# Fitting a helical minibinder to a 2-hydroxychromene-2-carboxylate isomerase

This site mixes nonpolar patches, a stretch rich in lysine and arginine, and exposed glutamates. A binder has to cover the greasy parts while meeting both signs of charge, and every polar group it buries needs a partner to replace the water it loses. The target is 2-hydroxychromene-2-carboxylate isomerase from Bacteriovoracales, and the binder is an 88-residue miniprotein that meets it with two helices. All structures and binding outcomes here are computed, and none is measured.

Target sequence: MEKKIEYYFDFLSPYSYLSWTWFREEIQKLKDKGYAIEFIPVSLAQVITSYETKGPAEIETKRNYLFKDCLRKSLKRGVPFVLPRNLPFNSLYVLRMIMAADESQKESLIDLFFRAGWEFGKDIGDSDPLEEILNEAGHPASDLLERVGSKEMRKAIKDNNQRALARGVFGVPSFYVEGELFWGDDSKEFFCDFVNGKDKYNEDEYNYFAKNYPIMNS

Starting binder: MRYVLRLLELAVDEVADYKDDLDEDEVDEYARELLRLLVRFVEEFSGSDDEDDREYYRELYEEYREFRRGEPEDPIERVRELLRKILR

The predicted pose of the binder on its target:
Amino acid sequence: MEKKIEYYFDFLSPYSYLSWTWFREEIQKLKDKGYAIEFIPVSLAQVITSYETKGPAEIETKRNYLFKDCLRKSLKRGVPFVLPRNLPFNSLYVLRMIMAADESQKESLIDLFFRAGWEFGKDIGDSDPLEEILNEAGHPASDLLERVGSKEMRKAIKDNNQRALARGVFGVPSFYVEGELFWGDDSKEFFCDFVNGKDKYNEDEYNYFAKNYPIMNS
Amino acid sequence: MRYVLRLLELAVDEVADYKDDLDEDEVDEYARELLRLLVRFVEEFSGSDDEDDREYYRELYEEYREFRRGEPEDPIERVRELLRKILR
């Protein structure tokens, strides 16, 4: 079977956007190494609610820090970063569009929606602007919008979130490859080392910690 | 406070969008979990220094307690209604 990279993301996530700005440049090289890449849109809102890891006070306290952190990263990397008009926006339509699209369209649609929101500040949570965005980019919006309305597509993101939960995905972006999970834009270096055969991580050392330190088994 | 409540609203709205494609047990499970999170949020707000906020959240907490005792016909929509009262 092909080696597979599972990319979990939500357009609502500014870190998913930031990770996309470098990941999109790696996709062809990874395919050339024999990786198949699966794009798995998930709802960040459902990820947060599924794990109960963040209370309302923590989310509020971290919000401003996260956006400042994203802005600093974008400036350091030389990539555009603006806030979409309505945050948090409902990303469900654009997430479903990725699932409804032909495989060959997925990369360009993902790039289109991330840039529309975080590069150009457009409202990608509203169906009227989405049709215009798609048509201006040369995607036949009517076919895609029709597919999104099906019973299967209405449940597709729920199914993806359940899949993410089974993989231990607790946030986005996340990369799952050969049994290893890499979470966040900050994991770029480690993900790249792993897929290039340069990762020095030794699971035996972790297993020793997990077995022998009581805090690891709480 | 509005940002985190808007995130919870997105989660509730997503379930409301596909609830008719779920069986009753799945709908009840989602409703219980979303309501539990709403209660957690209400409890954190009830410690606010603002007297109007404290009274408002106290009233919502009583609605939550009544919801828990009952078996509403459309439990996802009931959770949605409660959340939208908070967000007004």

Each mutant is made from the current lead, initially the starting binder, and compared with it. Mutations are always in the binder, and the target's residues are identified as such.

## Helix 1 and the target's basic flank

Tyr18Glu is predicted to diminish binding. Tyr18, on helix 1, rests against target Lys158, and with glutamate there the binder cannot be placed reliably. An acid looks like a natural partner for lysine, but lysine also has a long hydrocarbon stem, which an aromatic ring probably covers better. The starting binder stays the lead.

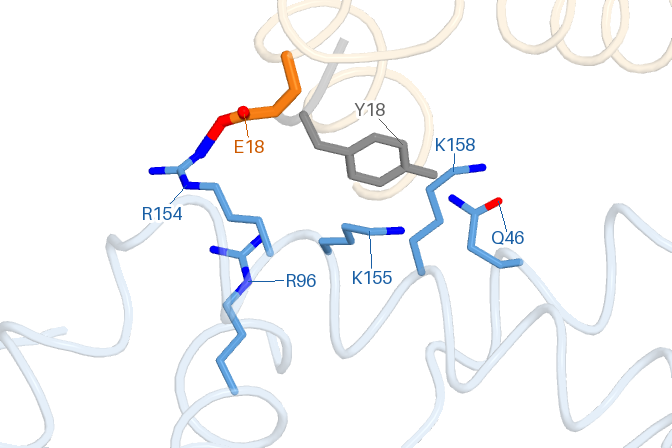
Tyr18Glu near target Arg154, Lys155 and Lys158, with the old side chain gray, the new one orange and target residues blue, as in the other close-ups. The close-ups each come from a single predicted structure, whose polar contacts are dashed; a bond that most other predictions lack is treated as absent in the text.

Val15Leu + Tyr18Arg ranks far worse and is dropped. Val15 only grazes target Gln46, and the mutant has no dependable binding geometry. Arginine removes the ring from target Lys158 and brings positive charge to a basic surface, though the larger leucine could also contribute.

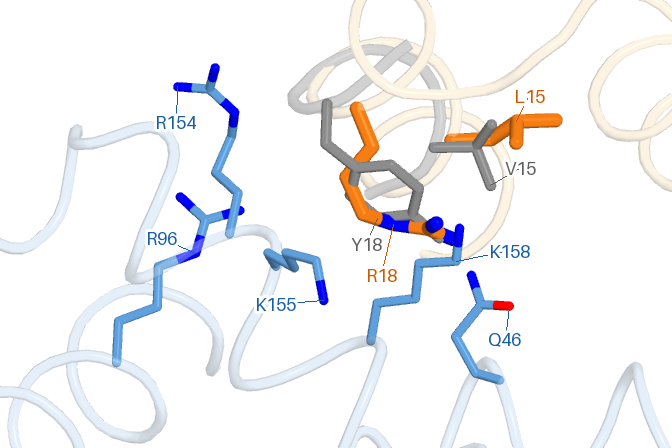
Val15Leu + Tyr18Arg with target Gln46, Arg154, Lys155 and Lys158.

## Around target Pro88

With Tyr3Glu + Phe41Asn, the modelled interaction gets weaker. Tyr3, at the start of helix 1, lies against target Ile59, Arg63 and Pro88, while Phe41 on helix 2 covers target Pro56. The mutant's position is uncertain. Proline packs well against aromatic rings, so losing either ring could explain the result, and the lead keeps both.

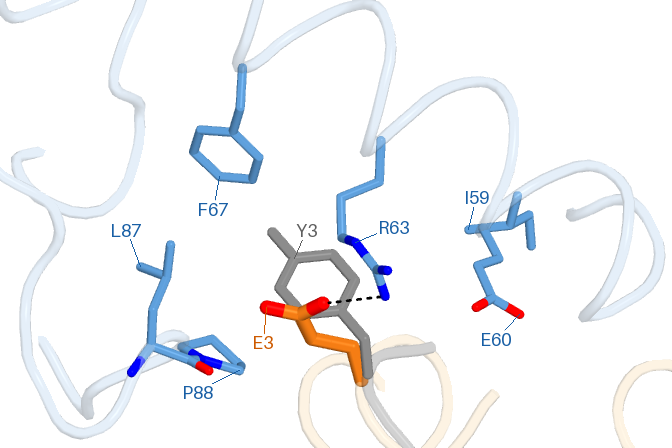
Tyr3Glu beside target Ile59, Glu60, Arg63 and Pro88.

Leu10Ile + Glu33Arg is predicted to boost binding greatly and becomes the current lead. Ile10 keeps leucine's contacts with target Pro88, Phe89 and Asn90 and adds target Ala45. On helix 2, Glu33 sits close to the like charge of target Glu52, whereas Arg33 lies along target Ser50 and Glu52 and hydrogen-bonds to target Gln46.

Elsewhere, binder Leu7 reaches target Ala45 and binder Glu26 forms a salt bridge with target Lys158, while binder Glu44 loses a hydrogen bond to the backbone of target Ala57. Relief of repulsion and a snugger nonpolar fit are both plausible, and their shares cannot be separated.

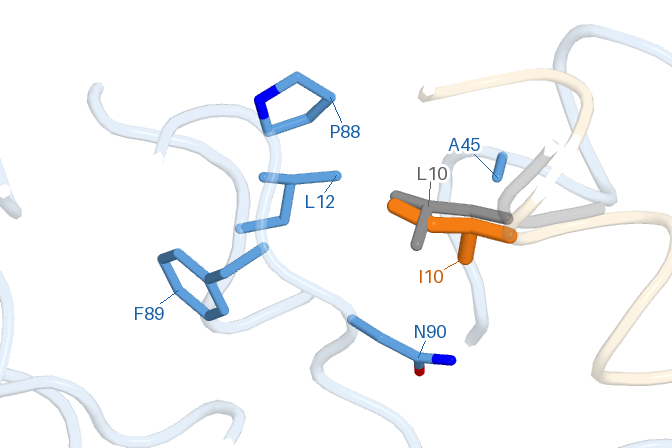
Leu10Ile among target Leu12, Ala45, Pro88, Phe89 and Asn90.

Arg6Glu + Glu14Ser is predicted to bind much more weakly and is discarded. Arg6 leans on target Pro88, and Glu14, midway along helix 1, hydrogen-bonds to target Ser43 and Gln46 while touching target Leu92. No convincing complex emerges for the mutant. Serine is probably too short to span those partners, although the charge reversal at position 6 may matter too.

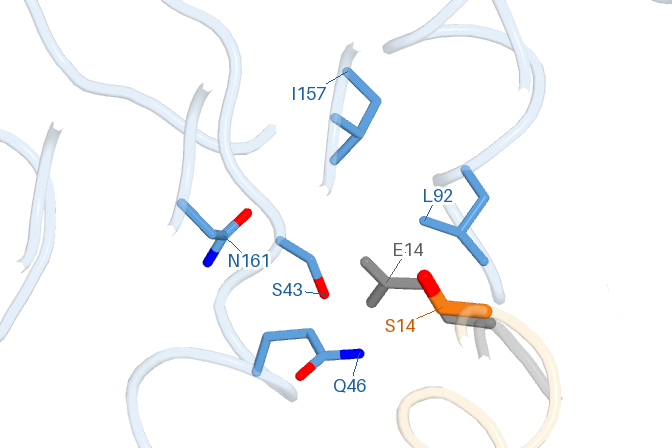
Glu14Ser with target Ser43, Gln46, Leu92 and Asn161.

## The polar rim

Glu26Asn ranks far worse, so the lead keeps its glutamate. The salt bridge from this helix 2 position to target Lys158 disappears, and the shorter, neutral asparagine finds no lasting contact. As a single mutation, this is good evidence that the charge or reach of Glu26 matters.

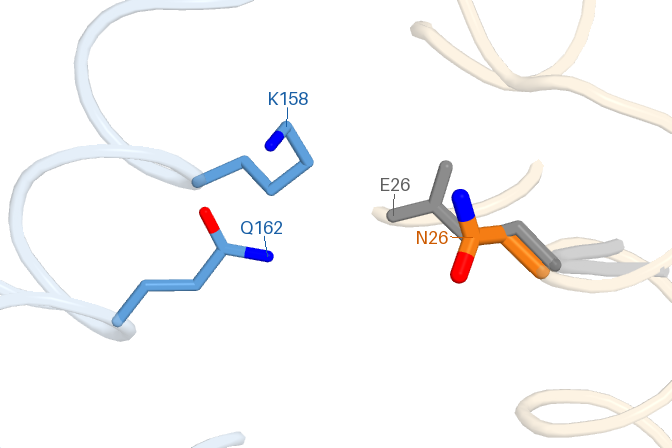
Glu26Asn beside target Lys158 and Gln162.

For Glu26Tyr + Glu44Asp, the modelled interaction gets much weaker, and neither mutation is kept. In the lead, Glu26 pairs with target Lys158 and Glu44 with target Lys54, but the mutant cannot be docked with any certainty. Losing the acid at 26 again is a likely cause, though shortening the one at 44 may add to it.

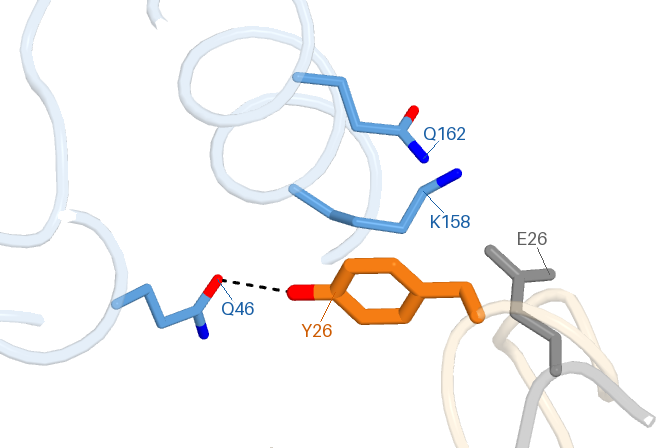
Glu26Tyr near target Gln46, Lys158 and Gln162.

Asp13Glu leaves predicted binding essentially unchanged. Either acid at this helix 1 position merely brushes target Asn90, so the extra methylene appears to have little to engage. The lead retains Asp13.

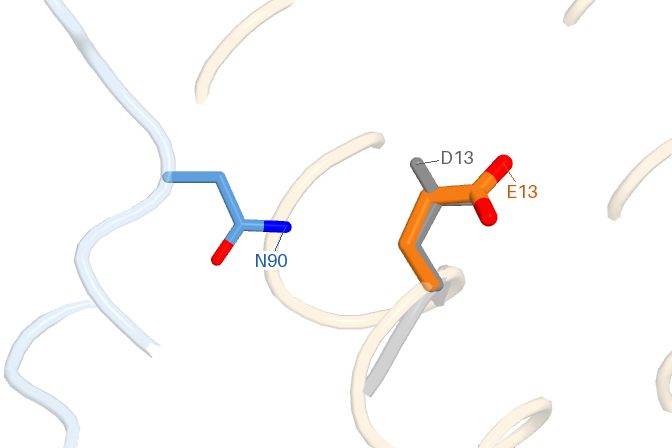
Asp13Glu next to target Asn90.

## The start of helix 1 and the Glu52 loop

Tyr3Met is predicted to bind more weakly and is not carried forward. In the current lead, the ring lies against target Ala57, Glu58, Leu87 and Pro88. Methionine keeps the last two and touches target Arg63, but gives up the first two. A broad, flat side chain seems to span this surface better than a flexible nonpolar one.

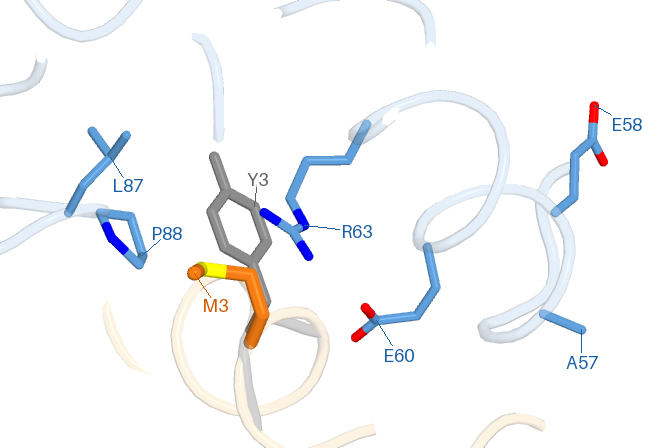
Tyr3Met among target Ala57, Glu58, Arg63, Leu87 and Pro88.

Val15Ile + Arg40Ala ranks worse and is set aside. Ile15 makes fuller contact with target Gln46, but Ala40 on helix 2 cannot supply arginine's hydrogen bond to the backbone of target Glu52 and only skims target Pro56. Binder Arg33 gains a hydrogen bond to target Ser50, yet it and binder Arg36 both lose hold of target Glu52. This suggests that the arginines work as a group, though the isoleucine cannot be cleared of blame.

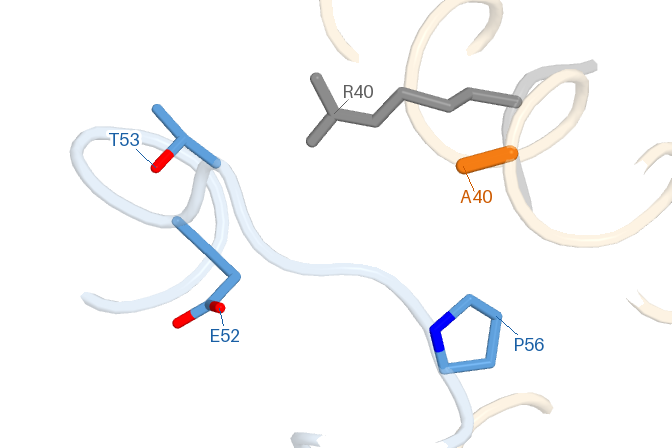
Arg40Ala beside target Glu52, Thr53 and Pro56.

## Along the face of helix 1

Ile10Ala + Asp21Gln is predicted to diminish binding sharply, and the lead is unchanged. Alanine gives up the packing on target Pro88, Phe89 and Asn90 and hardly reaches target Ala45. At the helix's far end, Gln21 touches target Lys151 and Lys155 and hydrogen-bonds to the former's backbone, but aspartate's salt bridges to target Lys151 and Arg154 are gone. Binder Leu7 also leaves target Ala45, and binder Glu14 loses its bond to target Ser43. Either the lost bulk or the lost charge could be responsible.

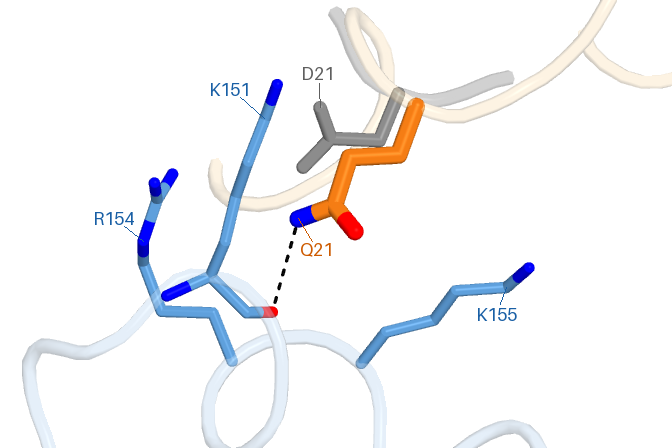
Asp21Gln with target Lys151, Arg154 and Lys155.

Leu7Met is predicted to bind more tightly and takes over as the current lead. Methionine preserves the contacts with target Ala45, Glu58 and Pro88 and also reaches target Leu12. Its longer, unbranched chain probably extends into nonpolar space that leucine leaves unfilled.

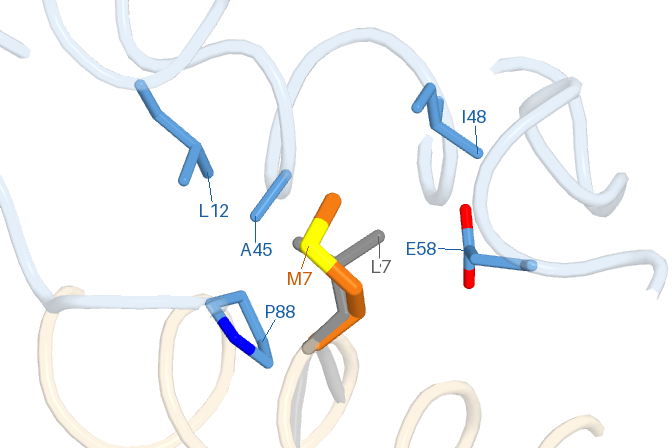
Leu7Met among target Leu12, Ala45, Ile48, Glu58 and Pro88.

With Arg6Met + Glu14Arg, the modelled interaction gets far weaker, and both are rejected. The lead has Arg6 on target Pro88 and Glu14 bonded to target Ser43 and Gln46, while the mutant has no trustworthy placement. Arginine cannot accept hydrogen bonds as a carboxylate does, and it is bulkier. Still, both mutants at position 14 also change position 6, so its role remains an inference.

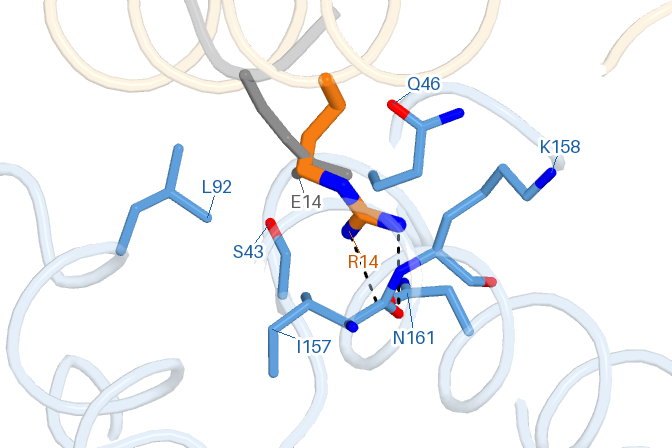
Glu14Arg with target Ser43, Gln46, Leu92, Ile157 and Asn161.

## Helix 2 and the edges of the site

Asp13Asn + Leu37His ranks worse and is not kept. Asn13 loses the faint touch on target Asn90. His37, on helix 2, retains leucine's contacts with target Thr49 and Glu52 and adds packing and a backbone hydrogen bond at target Thr53. Binder Arg40 gains a salt bridge to target Glu52, while binder Tyr3 slips off target Arg63 and binder Glu44 loses target Lys54. With gains offsetting losses, the contacts do not clearly explain the result.

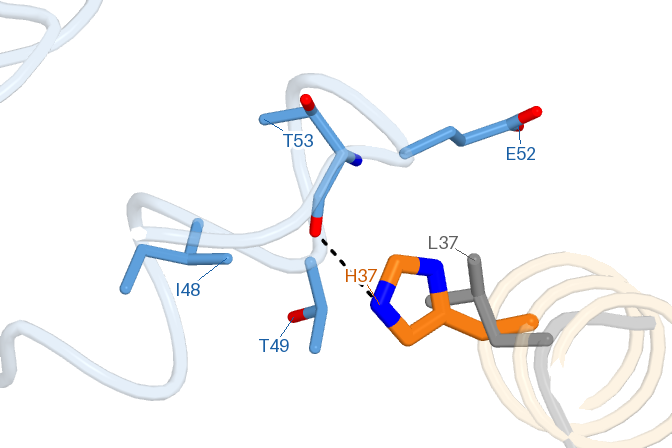
Leu37His beside target Ile48, Thr49, Glu52 and Thr53.

Val4Ala + Leu37Val is predicted to boost binding and becomes the current lead. Ala4, near the start of helix 1, still touches target Lys54 and Glu58, and Val37 keeps target Glu52 but leaves target Thr49. Binder Glu14 loses contact with target Leu92, and the bridge from binder Glu44 to target Lys54 goes too. Smaller side chains may let the helices settle more comfortably, but the contacts do not show why this helps or which mutation does it.

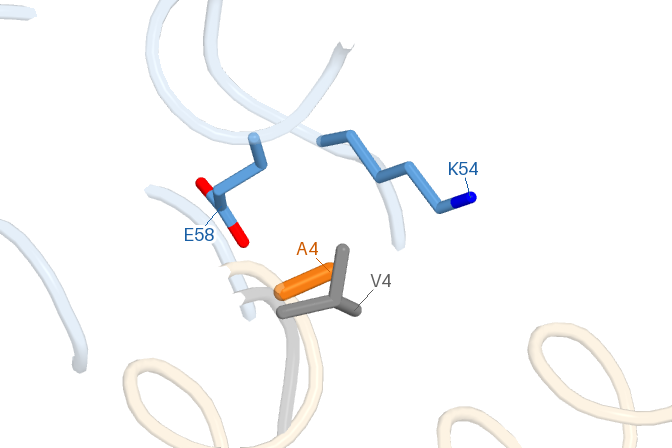
Val4Ala next to target Lys54 and Glu58.

Asp21Asn + Leu22Trp ranks far worse and is left behind. Asn21 loses the salt bridge to target Arg154 and is only marginally in touch with it and target Lys151. Trp22, in the loop after helix 1, rests on target Lys158 as leucine does. Binder Tyr30 shifts from target Lys158 to Gln46, and binder Ala11 and Glu14 lose packing on target Gln46 and Ile157, respectively. Both mutants that neutralize Asp21 fare badly, which points to its charge, although each carries another mutation.

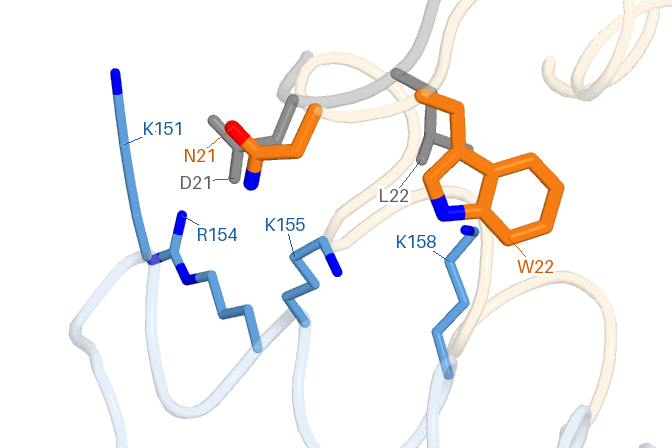
Asp21Asn + Leu22Trp with target Lys151, Arg154, Lys155 and Lys158.

## What this target wants from a binder

The best design carries Val4Ala + Leu7Met + Leu10Ile + Glu33Arg + Leu37Val. It ranks far better than the starting binder, and its interface is predicted with confidence.

Final binder: MRYALRMLEIAVDEVADYKDDLDEDEVDEYARRLLRVLVRFVEEFSGSDDEDDREYYRELYEEYREFRRGEPEDPIERVRELLRKILR

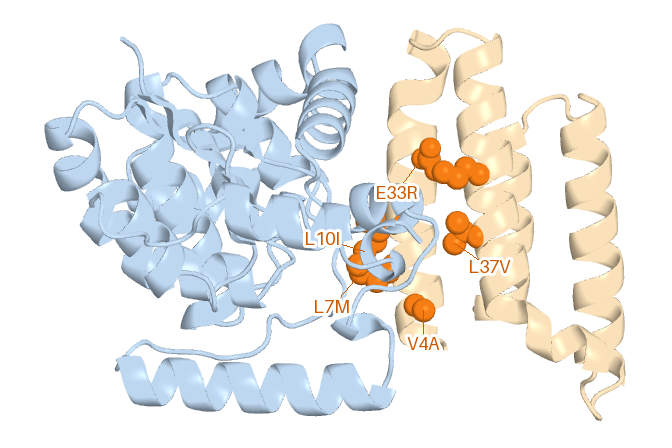
The final complex, with the target pale blue, the binder pale orange and the side chains that differ from the start as orange spheres.

The predictions favor well-fitted packing around target Pro88 and Ala45: an aromatic ring at binder position 3, methionine reaching target Leu12 from 7, and isoleucine at 10. Arg6 flanks this patch, and Glu14 hydrogen-bonds to target Ser43, Gln46 and Asn161.

On the basic flank, they favor acids at binder positions 21 and 26, facing target Arg154 and Lys158, with Tyr18 lying across the stems of those side chains. Around target Glu52 they favor the opposite charge, supplied by binder Arg33, Arg36 and Arg40. Smaller nonpolar residues at 4 and 37 do well together, and position 13 accepts either acid.

The predictions argue against replacing Tyr3 or Tyr18 and against neutralizing Glu26, each supported by a single mutation. Paired mutations add caution about shrinking Ile10 or Arg40, neutralizing Asp21, changing Arg6 and Glu14, or placing an acid beside target Glu52. Extra contacts alone do not ensure tighter predicted binding, so a new one should be weighed against what it displaces.